# Tuning a nanobody against YoeB

The starting design is a 119-residue nanobody modeled against YoeB, a putative bacterial mRNA interferase.

Target sequence: MKARFSALAWEDYEYWQQTDHKILRRINDLIADIQKHPTQGIGRPLPLREKLAGCWVRRISAEHRLVYCEMGGEVVLLQLRQHYRKPDHSTE

Starting nanobody: QVQLVESGGGLVQAGGSLRLSCGASGTSVSIVNIGWYRQASGKQRELVASILSNGATIYADSVKGRFTISRDNAKNTVYLQMNSLKPEDTAVYYCKASLITDTRVLNYWGQGTQVTVSS

A model of the two together, with the target as the first chain:
């Protein structure tokens, strides 16, 4: 399954490229696993509810989560840093 | 020695298309993250599109739906197909490769190719 980054997820990815190569490798492992099976696998996948129904979270580390959605036959990566955060109120 | 050579730039009318190529040597494009960045005169270099070694992609919002990044492992080349070009796409386009090792991330840049979109 193809995967793509949102702008926020890419900012988080670049942060990890400059900050912690071990976390970056973990993120790459999680992305590869999500591409094989979006709702099962490593990182204890947990579905999100309500406004984010159809989206999932996986554990990067104690402090950090990977948030993603399956959309239109693709996986969209939404966030790769900190605990899950609601998006800003921008509707666009 | 990792080297990246961009090609395919040029002058094109608005609404036209170009395909940029980033040919790599000294590494396989399948094991690095490779991206396209651009720098317009007087502005900072910005992401255009990137493809990770695992195939995940990112596009800047300003190019989404118009540009497509792809990889050909046999030719060791990454492509940027640019359709529906606008004058604001005018910039020098750079290829960047990032190799993630056990101890660090290594970054390599090409020398750039000029894209000019006339109105």
């Amino acid at each position: 399954m193809k995967a793509r980054f949102s702008a926020l997820a890419w900012e988080d990815y670049e942060y990890w490229q400059q900050t912690d190569h071990k976390i970056l490798r973990r993120i790459n492992d999680l992305i590869a696993d999500i591409q094989k099976h979006p709702t099962q696998g490593i990182g204890r996948p947990l579905p999100l509810r309500e406004k984010l129904a159809g989206c999932w979270v996986r554990r990067i580390s104690a402090e950090h989560r990977l948030v993603y959605c399956e959309m239109g036959g693709e996986v969209v990566l939404l966030q790769l840093r900190q605990h899950y955060r609601k998006p800003d109120h921008s509707t666009e | 020695q990792v080297q990246l050579v961009e090609s395919g730039g040029g002058l094109v009318q608005a609404g036209g298309s170009l395909r940029l190529s980033c040919g790599a040597s000294g590494t396989s494009v399948s094991i690095v993250n490779i991206g396209w960045y651009r720098q317009a005169s007087g502005k900072q270099r910005e992401l255009v599109a990137s493809i990770l070694s695992n195939g995940a992609t990112i596009y800047a919002d300003s190019v989404k739906g118009r540009f497509t990044i792809s990889r050909d492992n046999a030719k060791n080349t990454v492509y940027l197909q640019m359709n529906s070009l606008k004058p604001e796409d005018t910039a020098v386009y750079y290829c960047k490769a990032s190799l993630i090792t056990d101890t660090r991330v290594l970054n390599y840049w090409g020398q750039g190719t000029q894209v000019t979109v006339s109105s």

Numbering runs sequentially along each chain, with no antibody scheme. In the nanobody's CDR2 loop, T57 pairs backbone to backbone with target strand residues A3 and F5. Binder L52, I58 and framework L47 cover the target's aromatic F5, W10 and Y13, while N33 in CDR1 hydrogen-bonds to that tyrosine. CDR3 lies against the target's helices, where binder D102 forms a salt bridge with target R25.

All structures here are computed models, and all binding outcomes are predictions rather than measurements.

## R104T

Binder R104, in CDR3, only grazes target H21. Is threonine tolerated without loss of affinity? Yes, predicted affinity is essentially unchanged. T104 makes the same marginal contact, and the starting design remains the current lead.

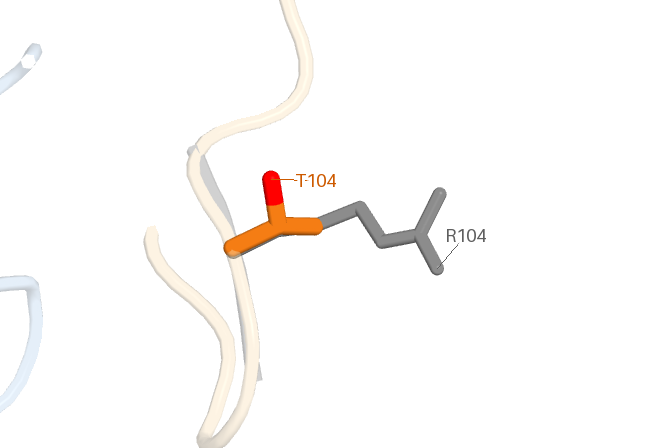
R104T, with the old side chain gray and the new one orange; target residues, blue in other close-ups, are too distant to draw. Each close-up shows one of several predicted models, with close polar atoms joined by dashes; the text goes by what most predictions agree on, which may be fewer bonds.

## V105F

Binder V105, also in CDR3, rests against target Q17. Is the nanobody improved by phenylalanine here? It appears not: predicted binding worsens sharply. The variant has no reliable modeled placement, so crowding by the ring is only a guess.

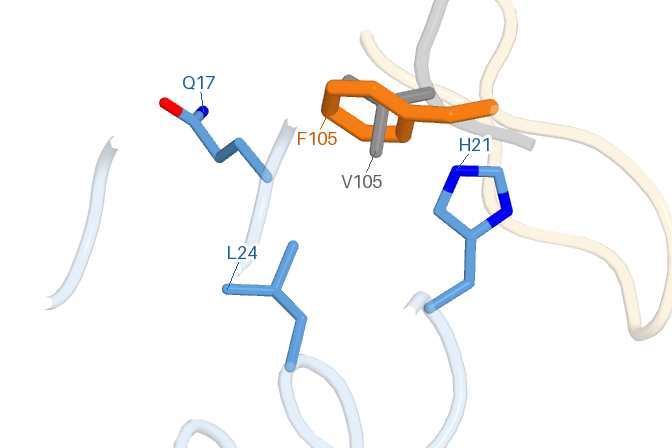
V105F with target Q17, H21 and L24.

## A56Y

In CDR2, binder A56 lightly brushes target A3, F5, I31 and Q35. Would a tyrosine variant outcompete the current lead? No, it is predicted to lose badly. Its binding position is uncertain, but there may be too little room for a ring.

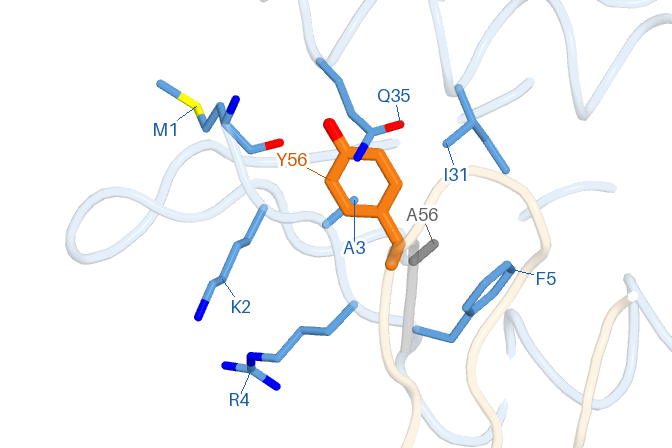
A56Y laid onto the earlier design's pose, with target residues including A3, F5, I31 and Q35.

## A56W

Tryptophan replaces the same binder alanine, near target F5 and I31. Does it raise, lower or preserve binding? It lowers predicted binding. No dependable arrangement emerges, and bulk is again a plausible cause.

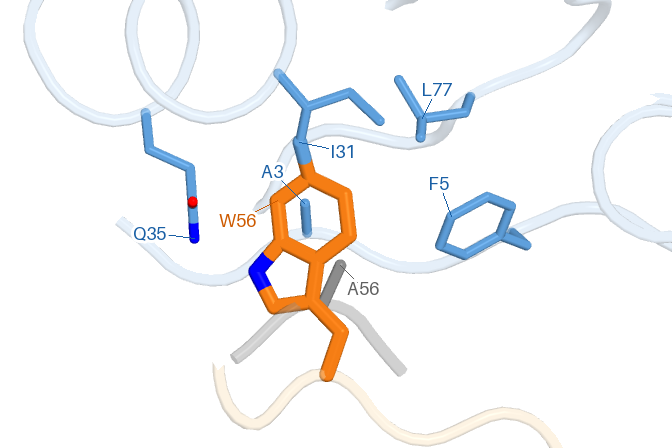
A56W with target A3, F5, I31, Q35 and L77.

## A56V

Valine adds just two carbons to binder A56, beside target A3 and F5. Is it likely to strengthen binding? No, it is expected to weaken it. The complex is again uncertain, though the result suggests that even modest branching fits poorly.

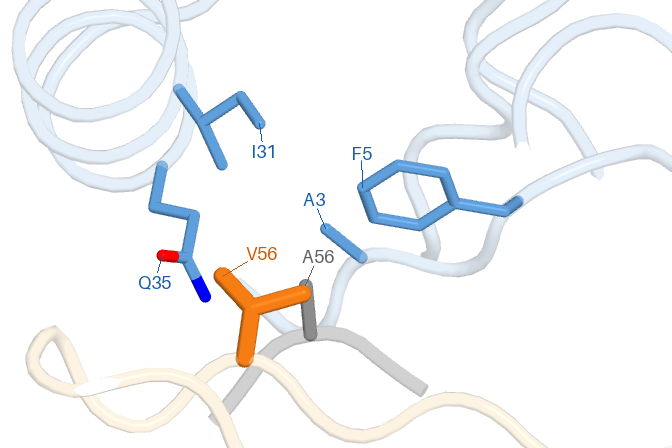
A56V with target A3, F5, I31 and Q35.

## T57D

Binder T57 holds target A3 and F5 through backbone hydrogen bonds. Gain, loss or no change from aspartate? A large predicted gain, making this variant the current lead.

D57 keeps the backbone pairing and adds salt bridges to target K2 and R4. Binder G55 gains a backbone hydrogen bond to target K2, and binder K64 no longer sits near the similarly charged target R4. The likely benefit is a negative charge complementing a positive patch while the strand pairing stays intact.

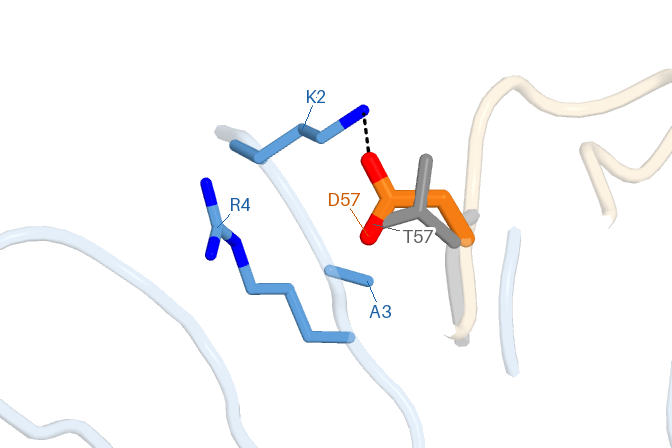
T57D with target K2, A3 and R4.

## R104Y

Binder R104 still sits at the fringe of target H21. Is tyrosine tolerated without loss of affinity? No, predicted affinity falls steeply. The variant cannot be placed with confidence, leaving no contacts to explain the drop.

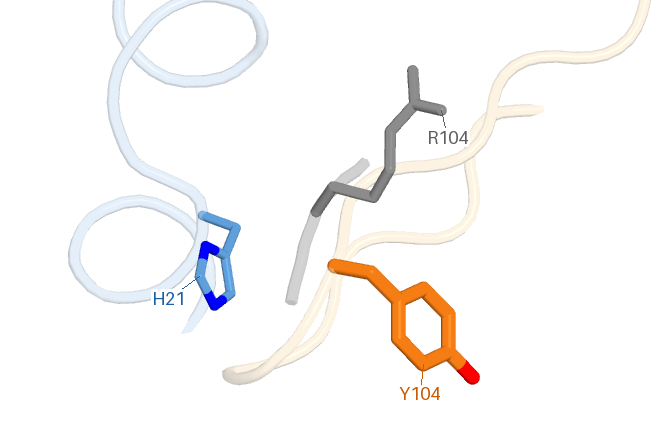
R104Y laid onto the earlier design's pose, with target H21.

## T103S

In CDR3, binder T103 makes a backbone hydrogen bond to target H21. Is the nanobody improved by serine? It appears not: predicted binding holds level, and the mutation is left behind. S103 keeps the bond, suggesting that the missing methyl matters little. Binder G55 loses its bond to target K2 at no evident cost.

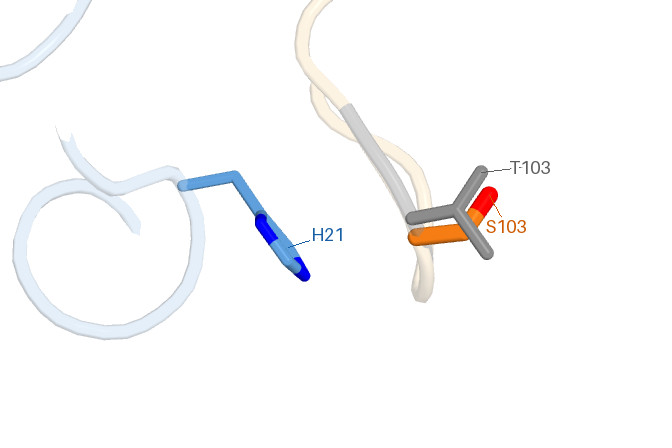
T103S with target H21.

## R104T with D57 in place

Threonine again replaces binder R104, which skims target H21. Would this variant outcompete the current lead? No, this time it is predicted to lose.

The H21 contact stays marginal, but backbone hydrogen bonds from binder G55 to target K2 and binder T101 to target R25 disappear. Arginine may support the interface indirectly. A mutation that looks neutral in one background can be costly in another.

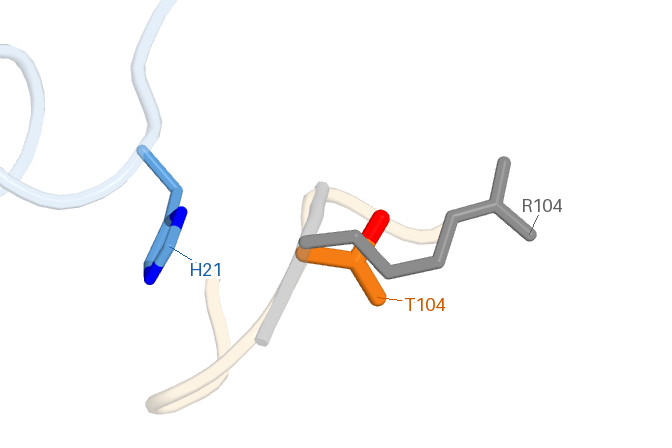
R104T with target H21.

## N54T

Binder N54, in CDR2, makes a backbone hydrogen bond to target Q35. Does threonine raise, lower or preserve binding? It raises predicted binding, and N54T joins T57D in the current lead.

T54 retains that bond, adds another to Q35 and nestles against target I31 and A32. Binder I100 also gains contact with target R25. Threonine probably suits this partly polar helix surface because it offers both a hydroxyl for bonding and a methyl for packing.

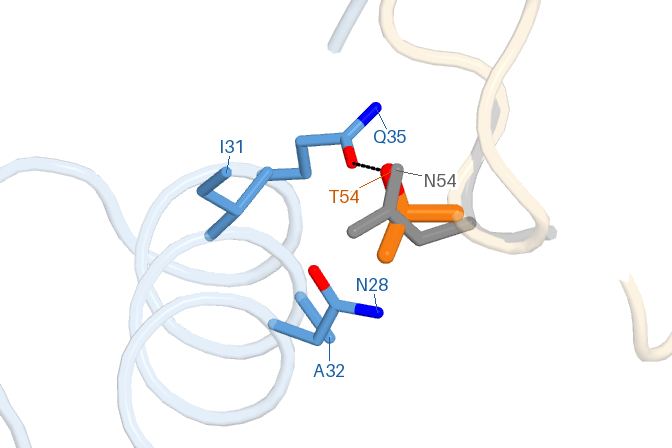
N54T with target N28, I31, A32 and Q35.

## T103S with T54 in place

Binder T103 still bonds to target H21 through the backbone. Is serine likely to strengthen binding now? No, the prediction is again neutral. The bond survives, apparently indifferent to the side chain swap, and the current lead keeps threonine.

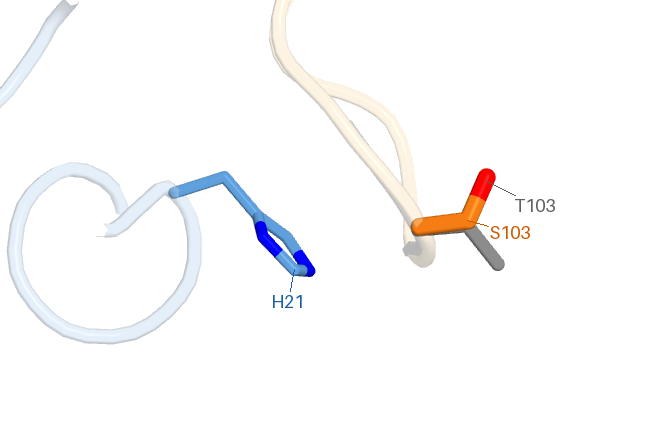
T103S beside target H21.

## L52V

Binder L52 lies against target F5, W10 and Y13. Gain, loss or no change from the shorter valine? A predicted gain, so L52V is carried forward.

V52 touches the same aromatic residues, so the contacts alone do not explain the improvement. A compact, less flexible side chain may simply fit among the rings more comfortably.

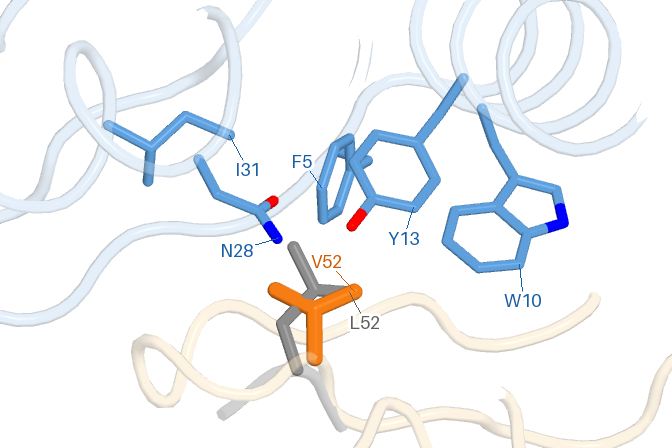
L52V with target F5, W10, Y13, N28 and I31.

## R104Y with V52 and T54 in place

Binder R104 continues to make only glancing contact with target H21. Is tyrosine tolerated in this background? No, predicted affinity drops.

Y104 gains a backbone hydrogen bond to H21, but binder S98 loses its bond to target Q17, and binder I100 and T101 lose their backbone bonds to target R25. The new interaction probably comes at the expense of the loop's wider network.

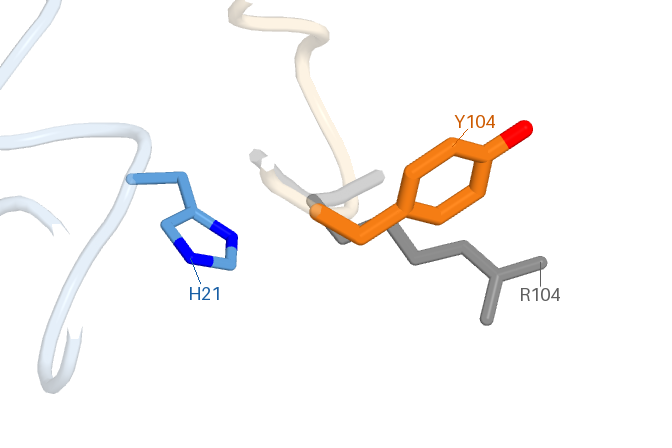
R104Y with target H21.

## V105L

Binder V105 now contacts both target Q17 and H21. Is the nanobody improved by leucine? It appears not: modeled binding worsens.

L105 keeps only the Q17 contact, and the hydrogen bonds from binder S98 to target Q17 and binder I100 to target R25 vanish. Together with V105F, this suggests that larger side chains unseat CDR3.

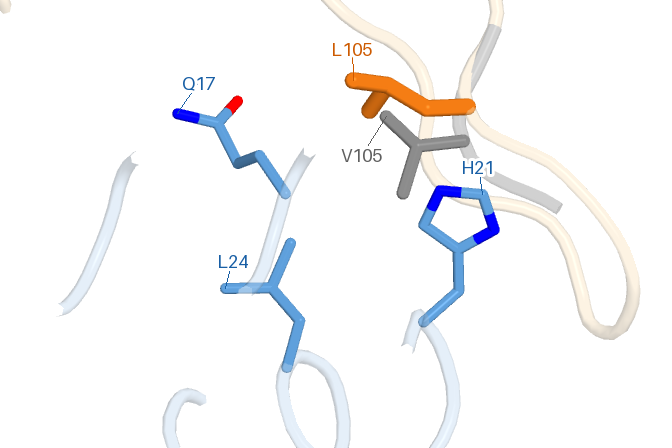
V105L with target Q17, H21 and L24.

## A56L

Binder A56 now sits snugly against target A3 and F5. Would a leucine variant outcompete the current lead? No, it is predicted to lose by a wide margin.

L56 additionally reaches target R4, I31 and L77. However, binder T54 loses its contact with target A32 and a hydrogen bond to Q35, while binder G55 loses its bond to target K2. The extra bulk seems to displace its neighbors, outweighing any added packing.

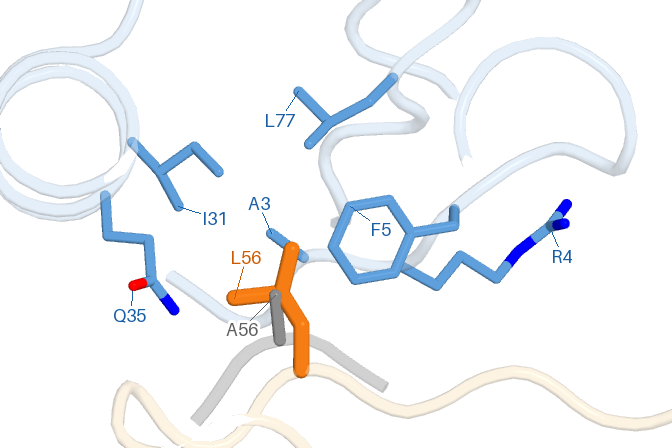
A56L with target A3, R4, F5, I31, Q35 and L77.

## V52F

Binder V52 nestles among target F5, W10 and Y13. Does phenylalanine raise, lower or preserve binding? It lowers predicted binding.

F52 keeps those partners, but binder N33 loses both its hydrogen bond and its packing with target Y13, and binder T54 loses touch with target N28. As with leucine, the side chain is probably larger than ideal.

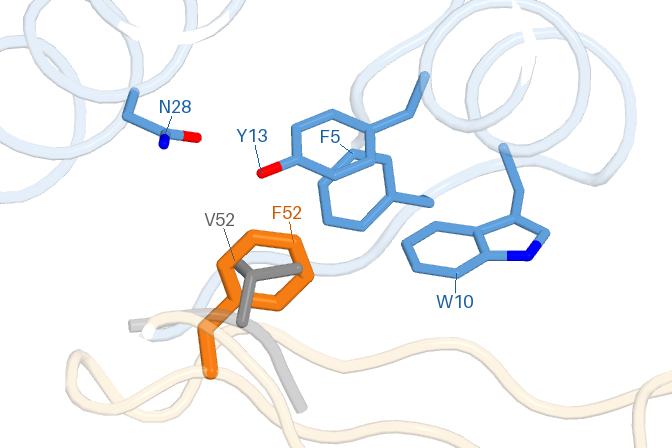
V52F with target F5, W10, Y13 and N28.

## R104L

Leucine removes the charge of binder R104, which scarcely reaches target H21. Is it likely to strengthen binding? No, weaker binding is expected. L104 grazes H21 just as arginine does, so the contacts leave this loss unexplained.

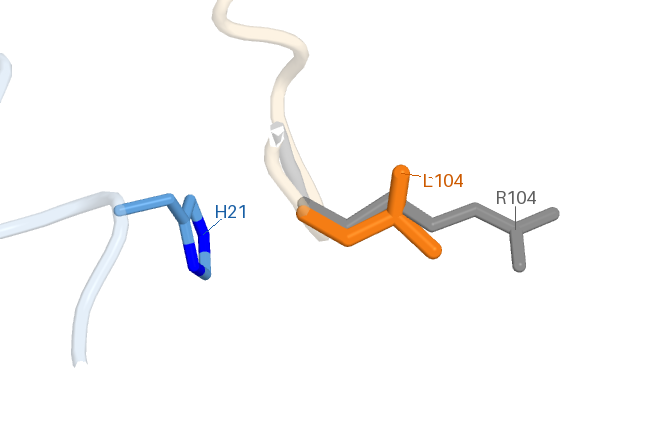
R104L with target H21.

## S50V

Binder S50, in CDR2, leans on target W10. Gain, loss or no change from valine? No predicted change, so serine stays. V50 meets the same ring, and its added hydrophobicity seems to bring no advantage.

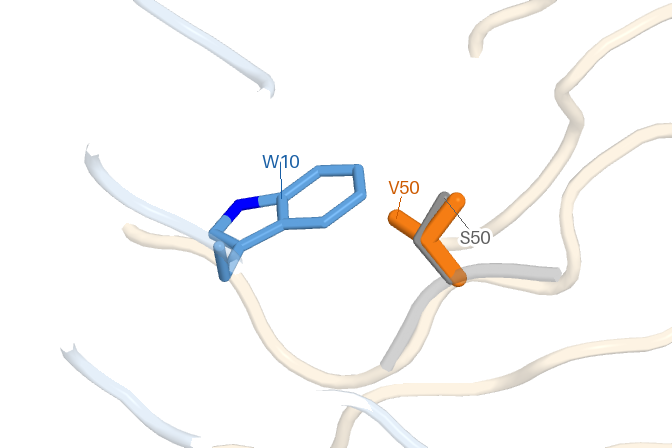
S50V with target W10.

## S50R

Arginine puts a long, charged side chain where binder S50 touches target W10. Is it tolerated without loss of affinity? No, the predicted loss is large.

R50 still contacts W10, and binder D57 gains packing with target K2. But binder S98 loses its bond to target Q17, and binder I100 loses both bonding and packing with target R25. Accommodating arginine may shift the nanobody enough to loosen CDR3.

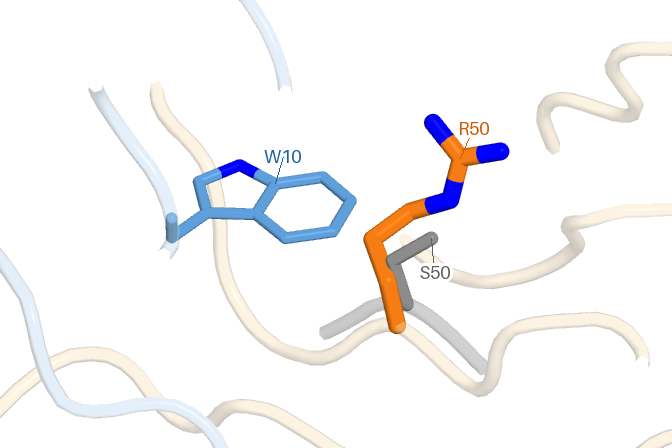
S50R with target W10.

## L52V+N54T+T57D

The best design overall carries L52V+N54T+T57D, all in CDR2. It is predicted to bind far better than the starting nanobody, and its interface is modeled with confidence.

Final sequence: QVQLVESGGGLVQAGGSLRLSCGASGTSVSIVNIGWYRQASGKQRELVASIVSTGADIYADSVKGRFTISRDNAKNTVYLQMNSLKPEDTAVYYCKASLITDTRVLNYWGQGTQVTVSS

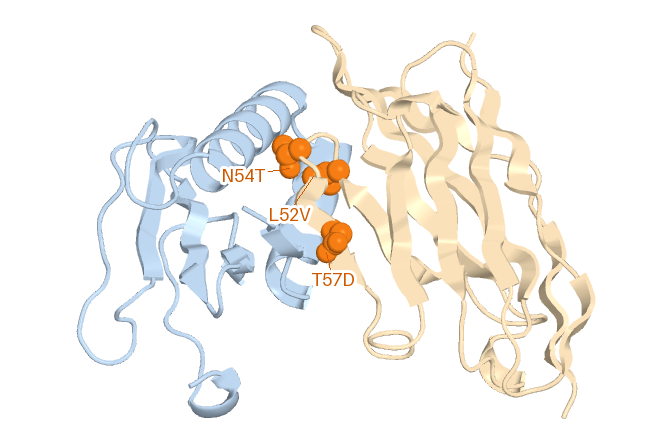
The whole final complex, with the target pale blue, the binder pale orange and the side chains of L52V+N54T+T57D as orange spheres.

## What YoeB wants from a binder

The predictions favor a compact CDR2 that pairs with the target strand at A3 and F5. Aspartate at binder position 57 complements the nearby positive charges, retaining its salt bridge to target K2 in the final model. Threonine at 54 combines packing on target N28, I31 and A32 with a hydrogen bond to Q35. Against the target's aromatic F5, W10 and Y13, the models prefer valine at binder position 52, supported by N33, L47, I58 and a small, uncharged residue at 50.

In CDR3, they favor preserving the polar network from binder S98 and I100 through T103 to target Q17, H21 and R25, including the D102 salt bridge. Serine or threonine serves at binder position 103, while R104 is worth keeping despite its slight direct contact.

The main thing to avoid is extra bulk: enlarging binder A56 or V105, or placing phenylalanine at 52 or arginine at 50. Predicted binding is best when a side chain fits its own spot and leaves its neighbors' interactions intact.